The starting design is an 84-residue minibinder that lays its second and third helices across the strands of a DUF4170 domain-containing protein from Roseivivax marinus. All structures and effects on binding described here are computed, not measured.

Target sequence: MQDLHLVFGGELVTPERDEFKDPSDLHVVGVFPTREAGREAWAEWAQKTVDNAHMRYFLVPLGDRVGSGAASA

Starting design: SREEARRLLAAFERLYRRFEQGPTEEDRIEFARLVFEVLEVMRAAGMKVPAPVEAYPPGPAGDDEPSKVFMRAAIPLLRRLLAQ

The binder's second helix sets Phe31, Ala32, Val35, Phe36, Leu39 and Met42 against a hydrophobic surface formed by target Leu4, Val28, Val31, Val60 and Leu62. A long loop follows, passing target Pro61 and Asp64. On the third helix, Val69, Phe70 and Ala73 cover a patch that includes target Leu6, Phe8, Phe20, Leu26 and Phe58. Each trial is compared with the parent, the best design up to that point.

Trial 1 puts serine in place of Phe36 and tryptophan in place of Pro57, and predicted binding is about unchanged. Serine gives up the ring's packing against target Leu4, Val31 and Leu62, while the loop tryptophan only grazes target Asp64. The binder shifts and sheds other packing too, so the contacts do not explain the even result. Neither replacement is kept.

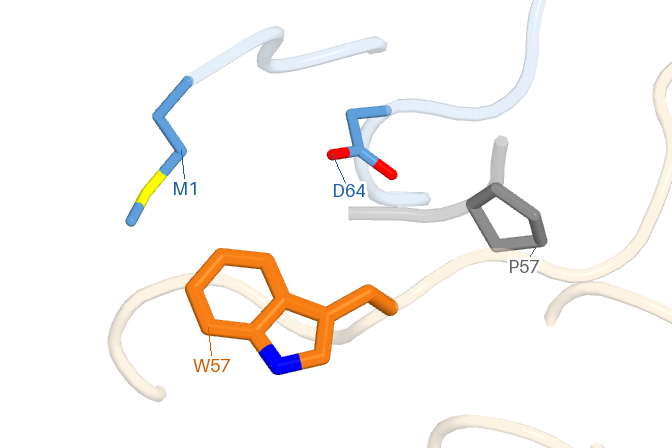
Tryptophan (orange) in place of binder Pro57 (gray), with target Met1 and Asp64 (blue) and the old binder laid onto the new pose. Dashes in these pictures mark polar contacts in a single prediction; only those that persist from model to model count as bonds in the text.

Trial 2 combines leucine in place of Ile29, arginine in place of Lys48, proline in place of Gly59 and arginine in place of Leu77. The set is predicted to diminish binding and is dropped. In the parent, Leu77 rests on target Pro23, while the other positions make little contact. A charge there or a stiffened loop could be unfavorable, but the variant cannot be placed reliably enough to tell.

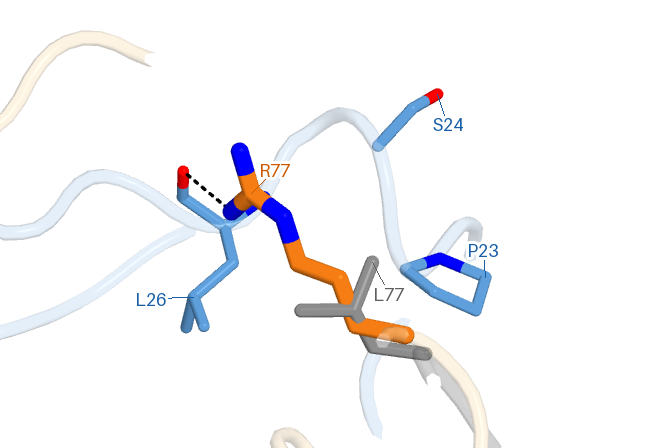
Arginine in place of binder Leu77, with target Pro23, Ser24 and Leu26.

In trial 3, asparagine in place of Asp63 leaves predicted binding about level. This removes a charge from a loop residue that only brushes target Pro61. The variant's position on the target is uncertain, so its new contacts are unknown, and the parent stays.

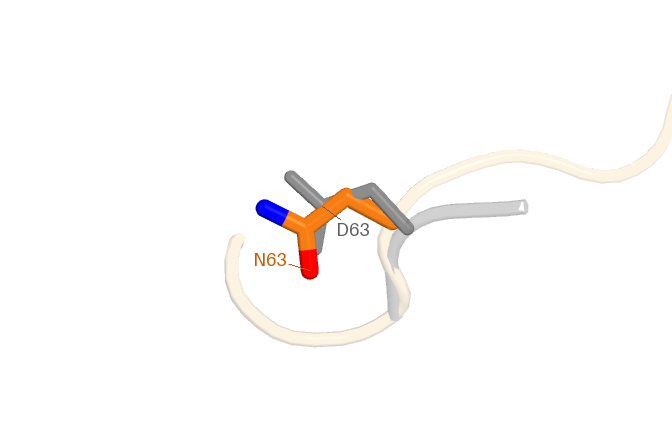
Asparagine in place of binder Asp63, with no target residue near enough to draw.

Trial 4, with glutamine in place of Phe36, makes no appreciable difference to predicted binding and is not kept. The polar amide skims target Leu4 and Val31, where the ring had packed, and the binder shifts. Together with the serine variant, this suggests that the starting design does not depend on an aromatic side chain here.

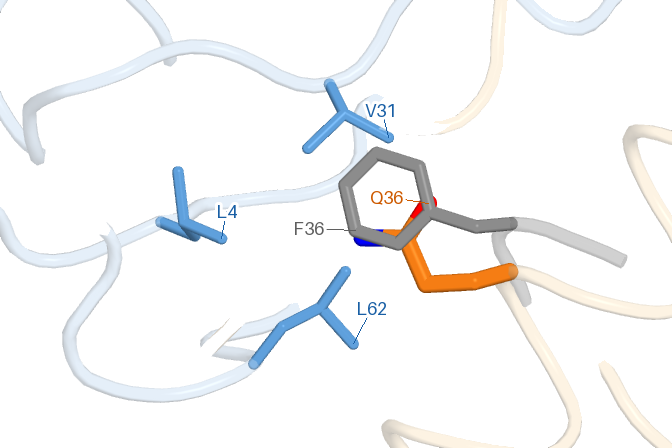
Glutamine in place of binder Phe36, with target Leu4, Val31 and Leu62.

Trial 5 brings tryptophan in place of Ala32, leucine in place of Met42, tyrosine in place of Ala55 and isoleucine in place of Val69. Together they are predicted to diminish binding. The parent's Ala32 meets target Leu62, its Met42 meets target Val28, and its Val69 sits in the target's aromatic patch. Tryptophan may be too bulky for alanine's space, but without a dependable model of the complex no replacement can be singled out. The parent stands.

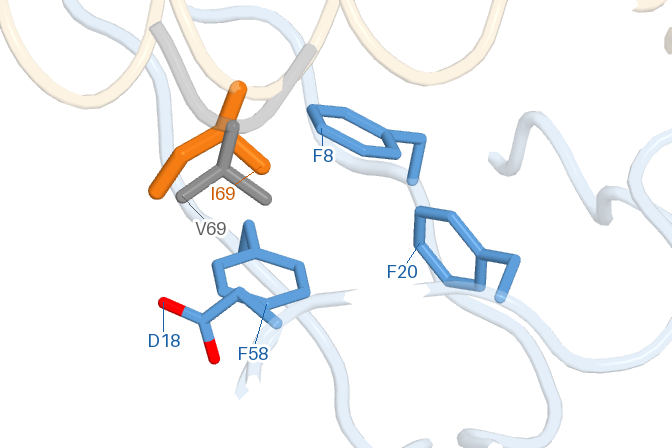
Isoleucine in place of binder Val69, with target Phe8, Asp18, Phe20 and Phe58.

Trial 6 puts alanine in place of Ser67 and proline in place of Ala73, both in the third helix, and is predicted to boost binding greatly. Position 67 remains at the fringe of the interface. Pro73 keeps alanine's contacts with target Phe20 and Leu26 and adds target Pro23. Proline usually strains a helix, but its ring may fill this nonpolar spot better. In the loop, binder Gly59 and Gly62 gain backbone hydrogen bonds to target Leu62 and Pro61 respectively, although some packing is lost elsewhere. The replacements share the credit, and this design becomes the parent.

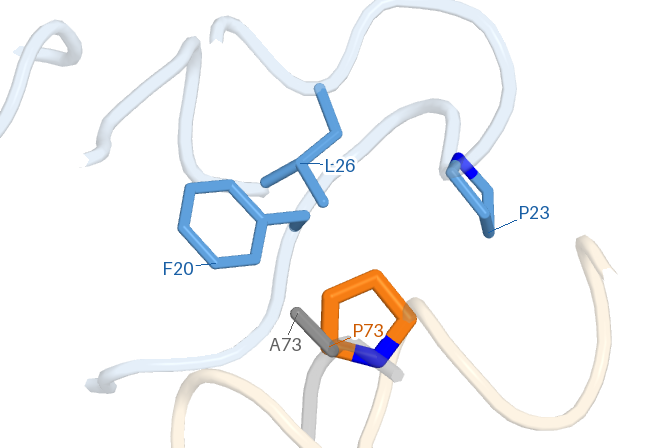
Proline in place of binder Ala73, with target Phe20, Pro23 and Leu26.

In trial 7, tryptophan in place of Gly62 and isoleucine in place of Asp63 are predicted to diminish binding sharply. The parent's Gly62 bonds to the backbone of target Pro61, and large side chains may prevent the loop shape this requires. No trustworthy arrangement emerges to confirm that, and the pair is discarded.

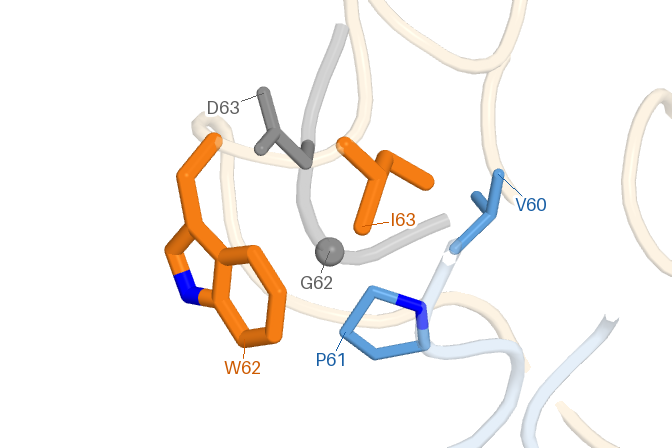
Tryptophan and isoleucine in place of binder Gly62 and Asp63, overlaid on the parent's pose, with target Val60 and Pro61.

Trial 8 uses alanine in place of Val35 and valine in place of Pro60. Predicted binding falls steeply, so the parent stays. The shorter Ala35 loses valine's packing on target Leu6, and position 60 moves from beside target Pro61, Leu62 and Gly63 to a faint contact with target Arg39. The binder shifts, and its Gly62 loses the hydrogen bond to target Pro61. Either replacement could be responsible.

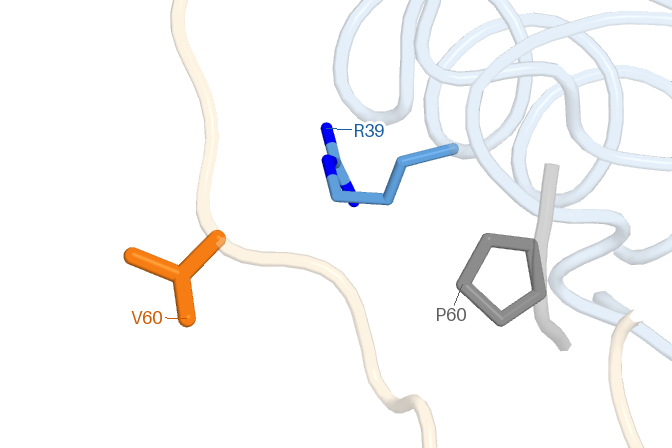
Valine in place of binder Pro60, with target Arg39 and the old binder laid onto the new pose.

Trial 9 introduces leucine in place of Lys48, arginine in place of Tyr56, valine in place of Pro66 and glycine in place of Ala67. This is predicted to diminish binding greatly. Tyr56 had rested against target Gln2, whereas arginine makes only glancing contact with target Glu36 and Glu40. Val66 retains target Val60 but loses target Phe58. The backbone hydrogen bonds of binder Gly59 and Gly62 also disappear, suggesting a disturbed loop. None is carried forward.

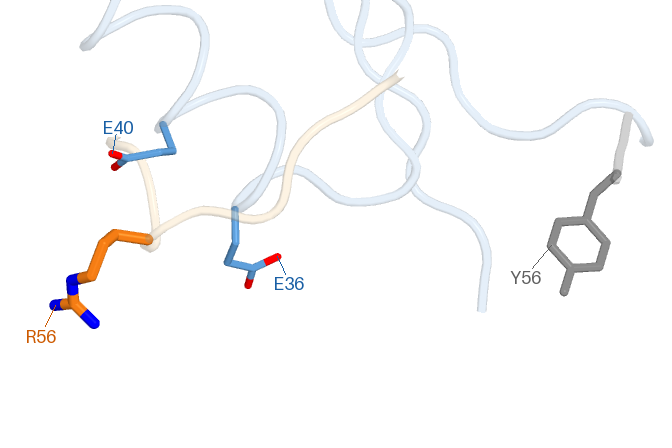
Arginine in place of binder Tyr56, with target Glu36 and Glu40 and the old binder laid onto the new pose.

In trial 10, leucine in place of Pro60 is predicted to diminish binding by a wide margin and is rejected. Neither side chain has much contact with the target, yet the binder shifts and its Gly59 and Gly62 lose their backbone hydrogen bonds. Proline probably holds the neighboring glycines in position by restricting the backbone, which would also fit the valine result in trial 8.

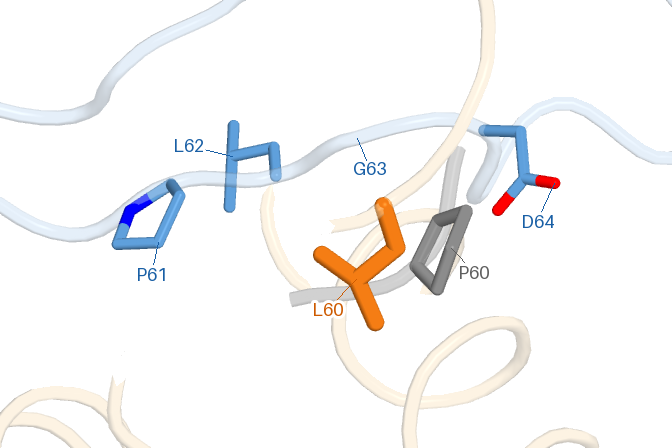
Leucine in place of binder Pro60, with target Pro61 through Asp64 and the old binder laid onto the new pose.

Trial 11 puts isoleucine in place of Val69, which is predicted to boost binding. The side chain meets the same target residues, Phe8, Asp18, Phe20 and Phe58, so its extra carbon plausibly fills this largely aromatic pocket more snugly. Binder Pro50 also gains packing on target Val28. The loss in trial 5 therefore probably reflects the accompanying replacements or the different parent. Ile69 is carried forward.

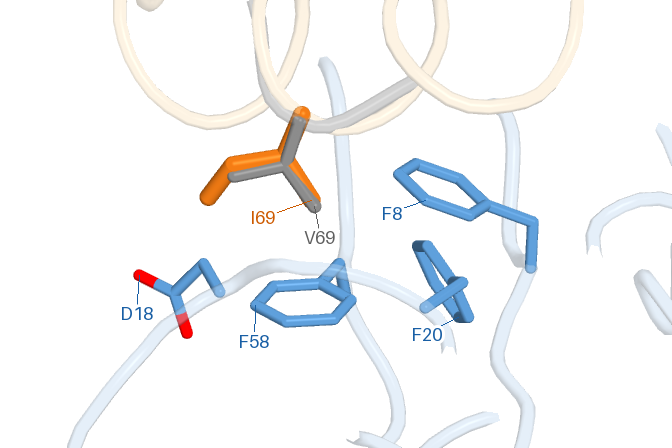
Isoleucine in place of binder Val69, with target Phe8, Asp18, Phe20 and Phe58.

Trial 12 has serine in place of Ala61, asparagine in place of Pro66, serine in place of Pro76 and leucine in place of Arg80. The combination is predicted to boost binding and becomes the parent. Where Pro66 lay against target Val60, asparagine lies against target Phe58 and hydrogen-bonds to the backbone of target Leu59. An amide suits an exposed strand backbone, although its contribution is not isolated. Ser76 keeps the contact with target Pro23, Ser61 remains peripheral, and Leu80 makes no lasting contact. Binder Val35 and Leu77 gain packing on target Leu62 and Ser24 respectively.

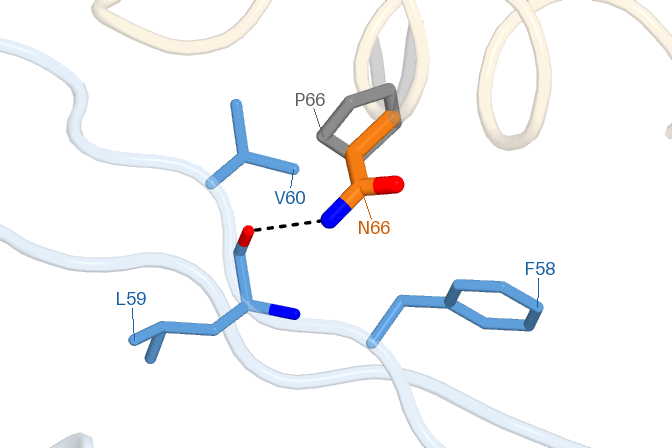
Asparagine in place of binder Pro66, with target Phe58, Leu59 and Val60.

With leucine in place of Ala5 and lysine in place of Pro57, trial 13 leaves predicted binding much as it is. Neither position, in the first helix or the loop, engages the target steadily before or after. Binder Phe31 gains packing on target Val60 and binder Tyr56 bonds to the backbone of target Leu62, without evident benefit. The parent is retained.

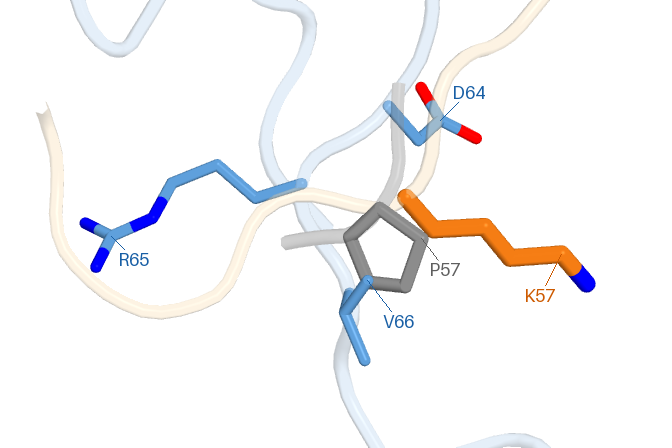
Lysine in place of binder Pro57, with target Asp64, Arg65 and Val66.

Trial 14 combines leucine in place of Ala32, asparagine in place of Leu39, and aspartate in place of both Asn66 and Ser76. These are predicted to diminish binding severely and are dropped. The variant has no reliable placement, so only the parent offers clues. Asn39 would set a polar group against target Val28, and Asp66 could not donate a side-chain hydrogen bond to the backbone of target Leu59 as asparagine can.

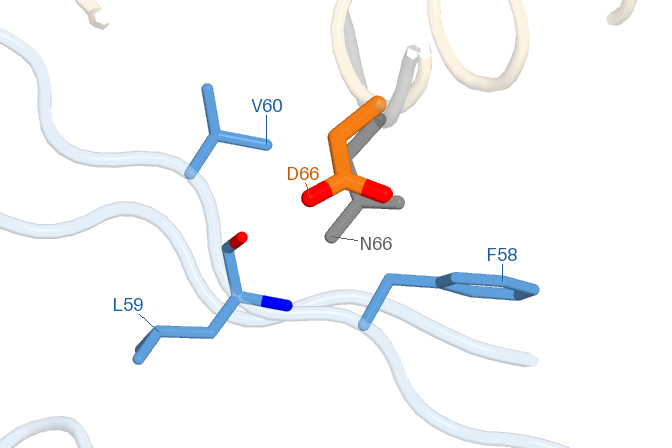
Aspartate in place of binder Asn66, overlaid on the parent's pose, with target Phe58, Leu59 and Val60.

Trial 15 brings glutamine in place of Gly46, alanine in place of Ile69, tyrosine in place of Phe70 and lysine in place of Pro73. Predicted binding is far weaker, and the parent stays. The third-helix replacements remove bulk from the aromatic pocket, add a hydroxyl near target Leu6 and Phe8, and bring a charge toward target Phe20 and Leu26. Any of these could spoil nonpolar packing, but the modelled complex is too uncertain to show which.

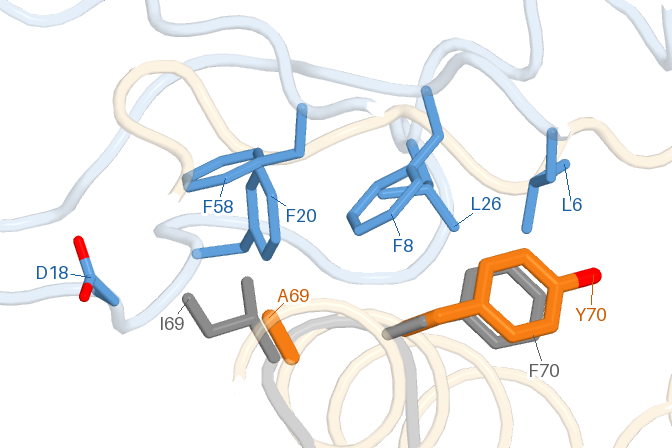
Tyrosine and alanine in place of binder Phe70 and Ile69, overlaid on the parent's pose, with target Leu6, Phe8, Phe20 and Phe58.

Trial 16 puts glutamine in place of Ala32, proline in place of Val53, asparagine in place of Tyr56 and arginine in place of Pro58. The set is predicted to diminish binding greatly and is not kept. Gln32 still meets target Leu62, and Pro53 and Arg58 gain packing on target Val31 and Met1 respectively. However, Asn56 hardly reaches target Gln2, and binder Gly59 loses its backbone hydrogen bond. Those losses may outweigh the added packing.

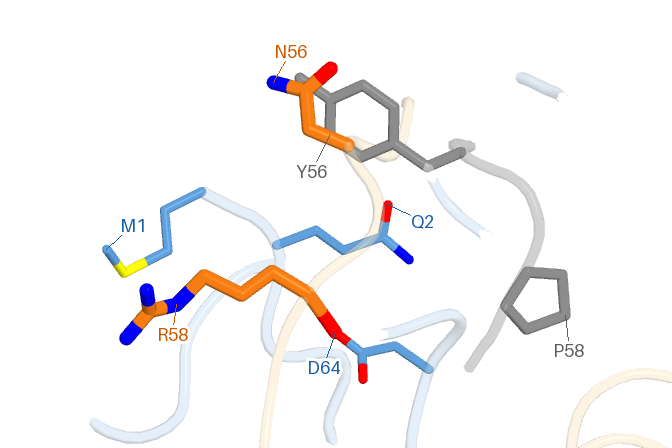
Arginine and asparagine in place of binder Pro58 and Tyr56, with target Met1, Gln2 and Asp64 and the old binder laid onto the new pose.

The best design overall comes from trial 12 and carries Ser61, Asn66, Ala67, Ile69, Pro73, Ser76 and Leu80. It is predicted to bind far better than the starting design, and its interface is modelled with confidence.

Final design: SREEARRLLAAFERLYRRFEQGPTEEDRIEFARLVFEVLEVMRAAGMKVPAPVEAYPPGPSGDDENAKIFMRPAISLLRLLLAQ

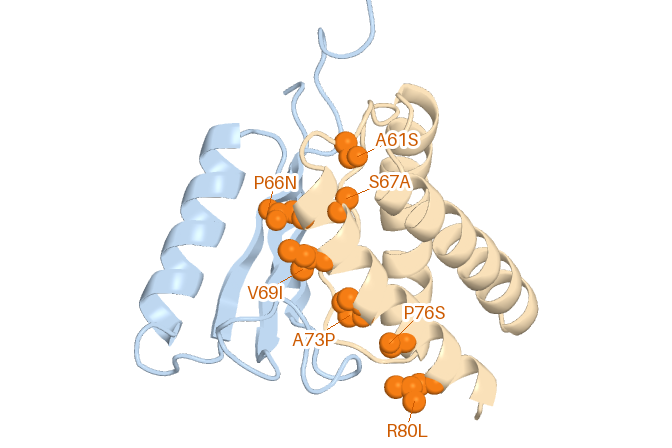
The final complex, with the target pale blue, the binder pale orange and side chains that differ from the start as orange spheres.

The predictions favor close nonpolar packing from the binder's third helix: Ile69 among target Phe8, Phe20 and Phe58, Phe70 on target Leu6 and Phe8, and Pro73 against target Phe20, Pro23 and Leu26. They also favor a design whose Asn66 offers a neutral amide to the backbone of target Leu59. Of the retained replacements, only Ile69 is tested alone. The second helix covers target Leu6, Val28 and Leu62 with hydrophobic side chains at positions 31, 32, 35 and 39, while position 36 tolerates polar residues, at least in the starting design.

In the binder's loop, the predictions favor keeping Gly59, Pro60 and Gly62, so that the backbone can pair with target Pro61 and Leu62, along with Tyr56 against target Gln2. They argue against replacing Pro60 and, on the less direct evidence of combined replacements, against bulky residues at binder positions 62 and 63 or small, polar or charged ones over the target's aromatic patch.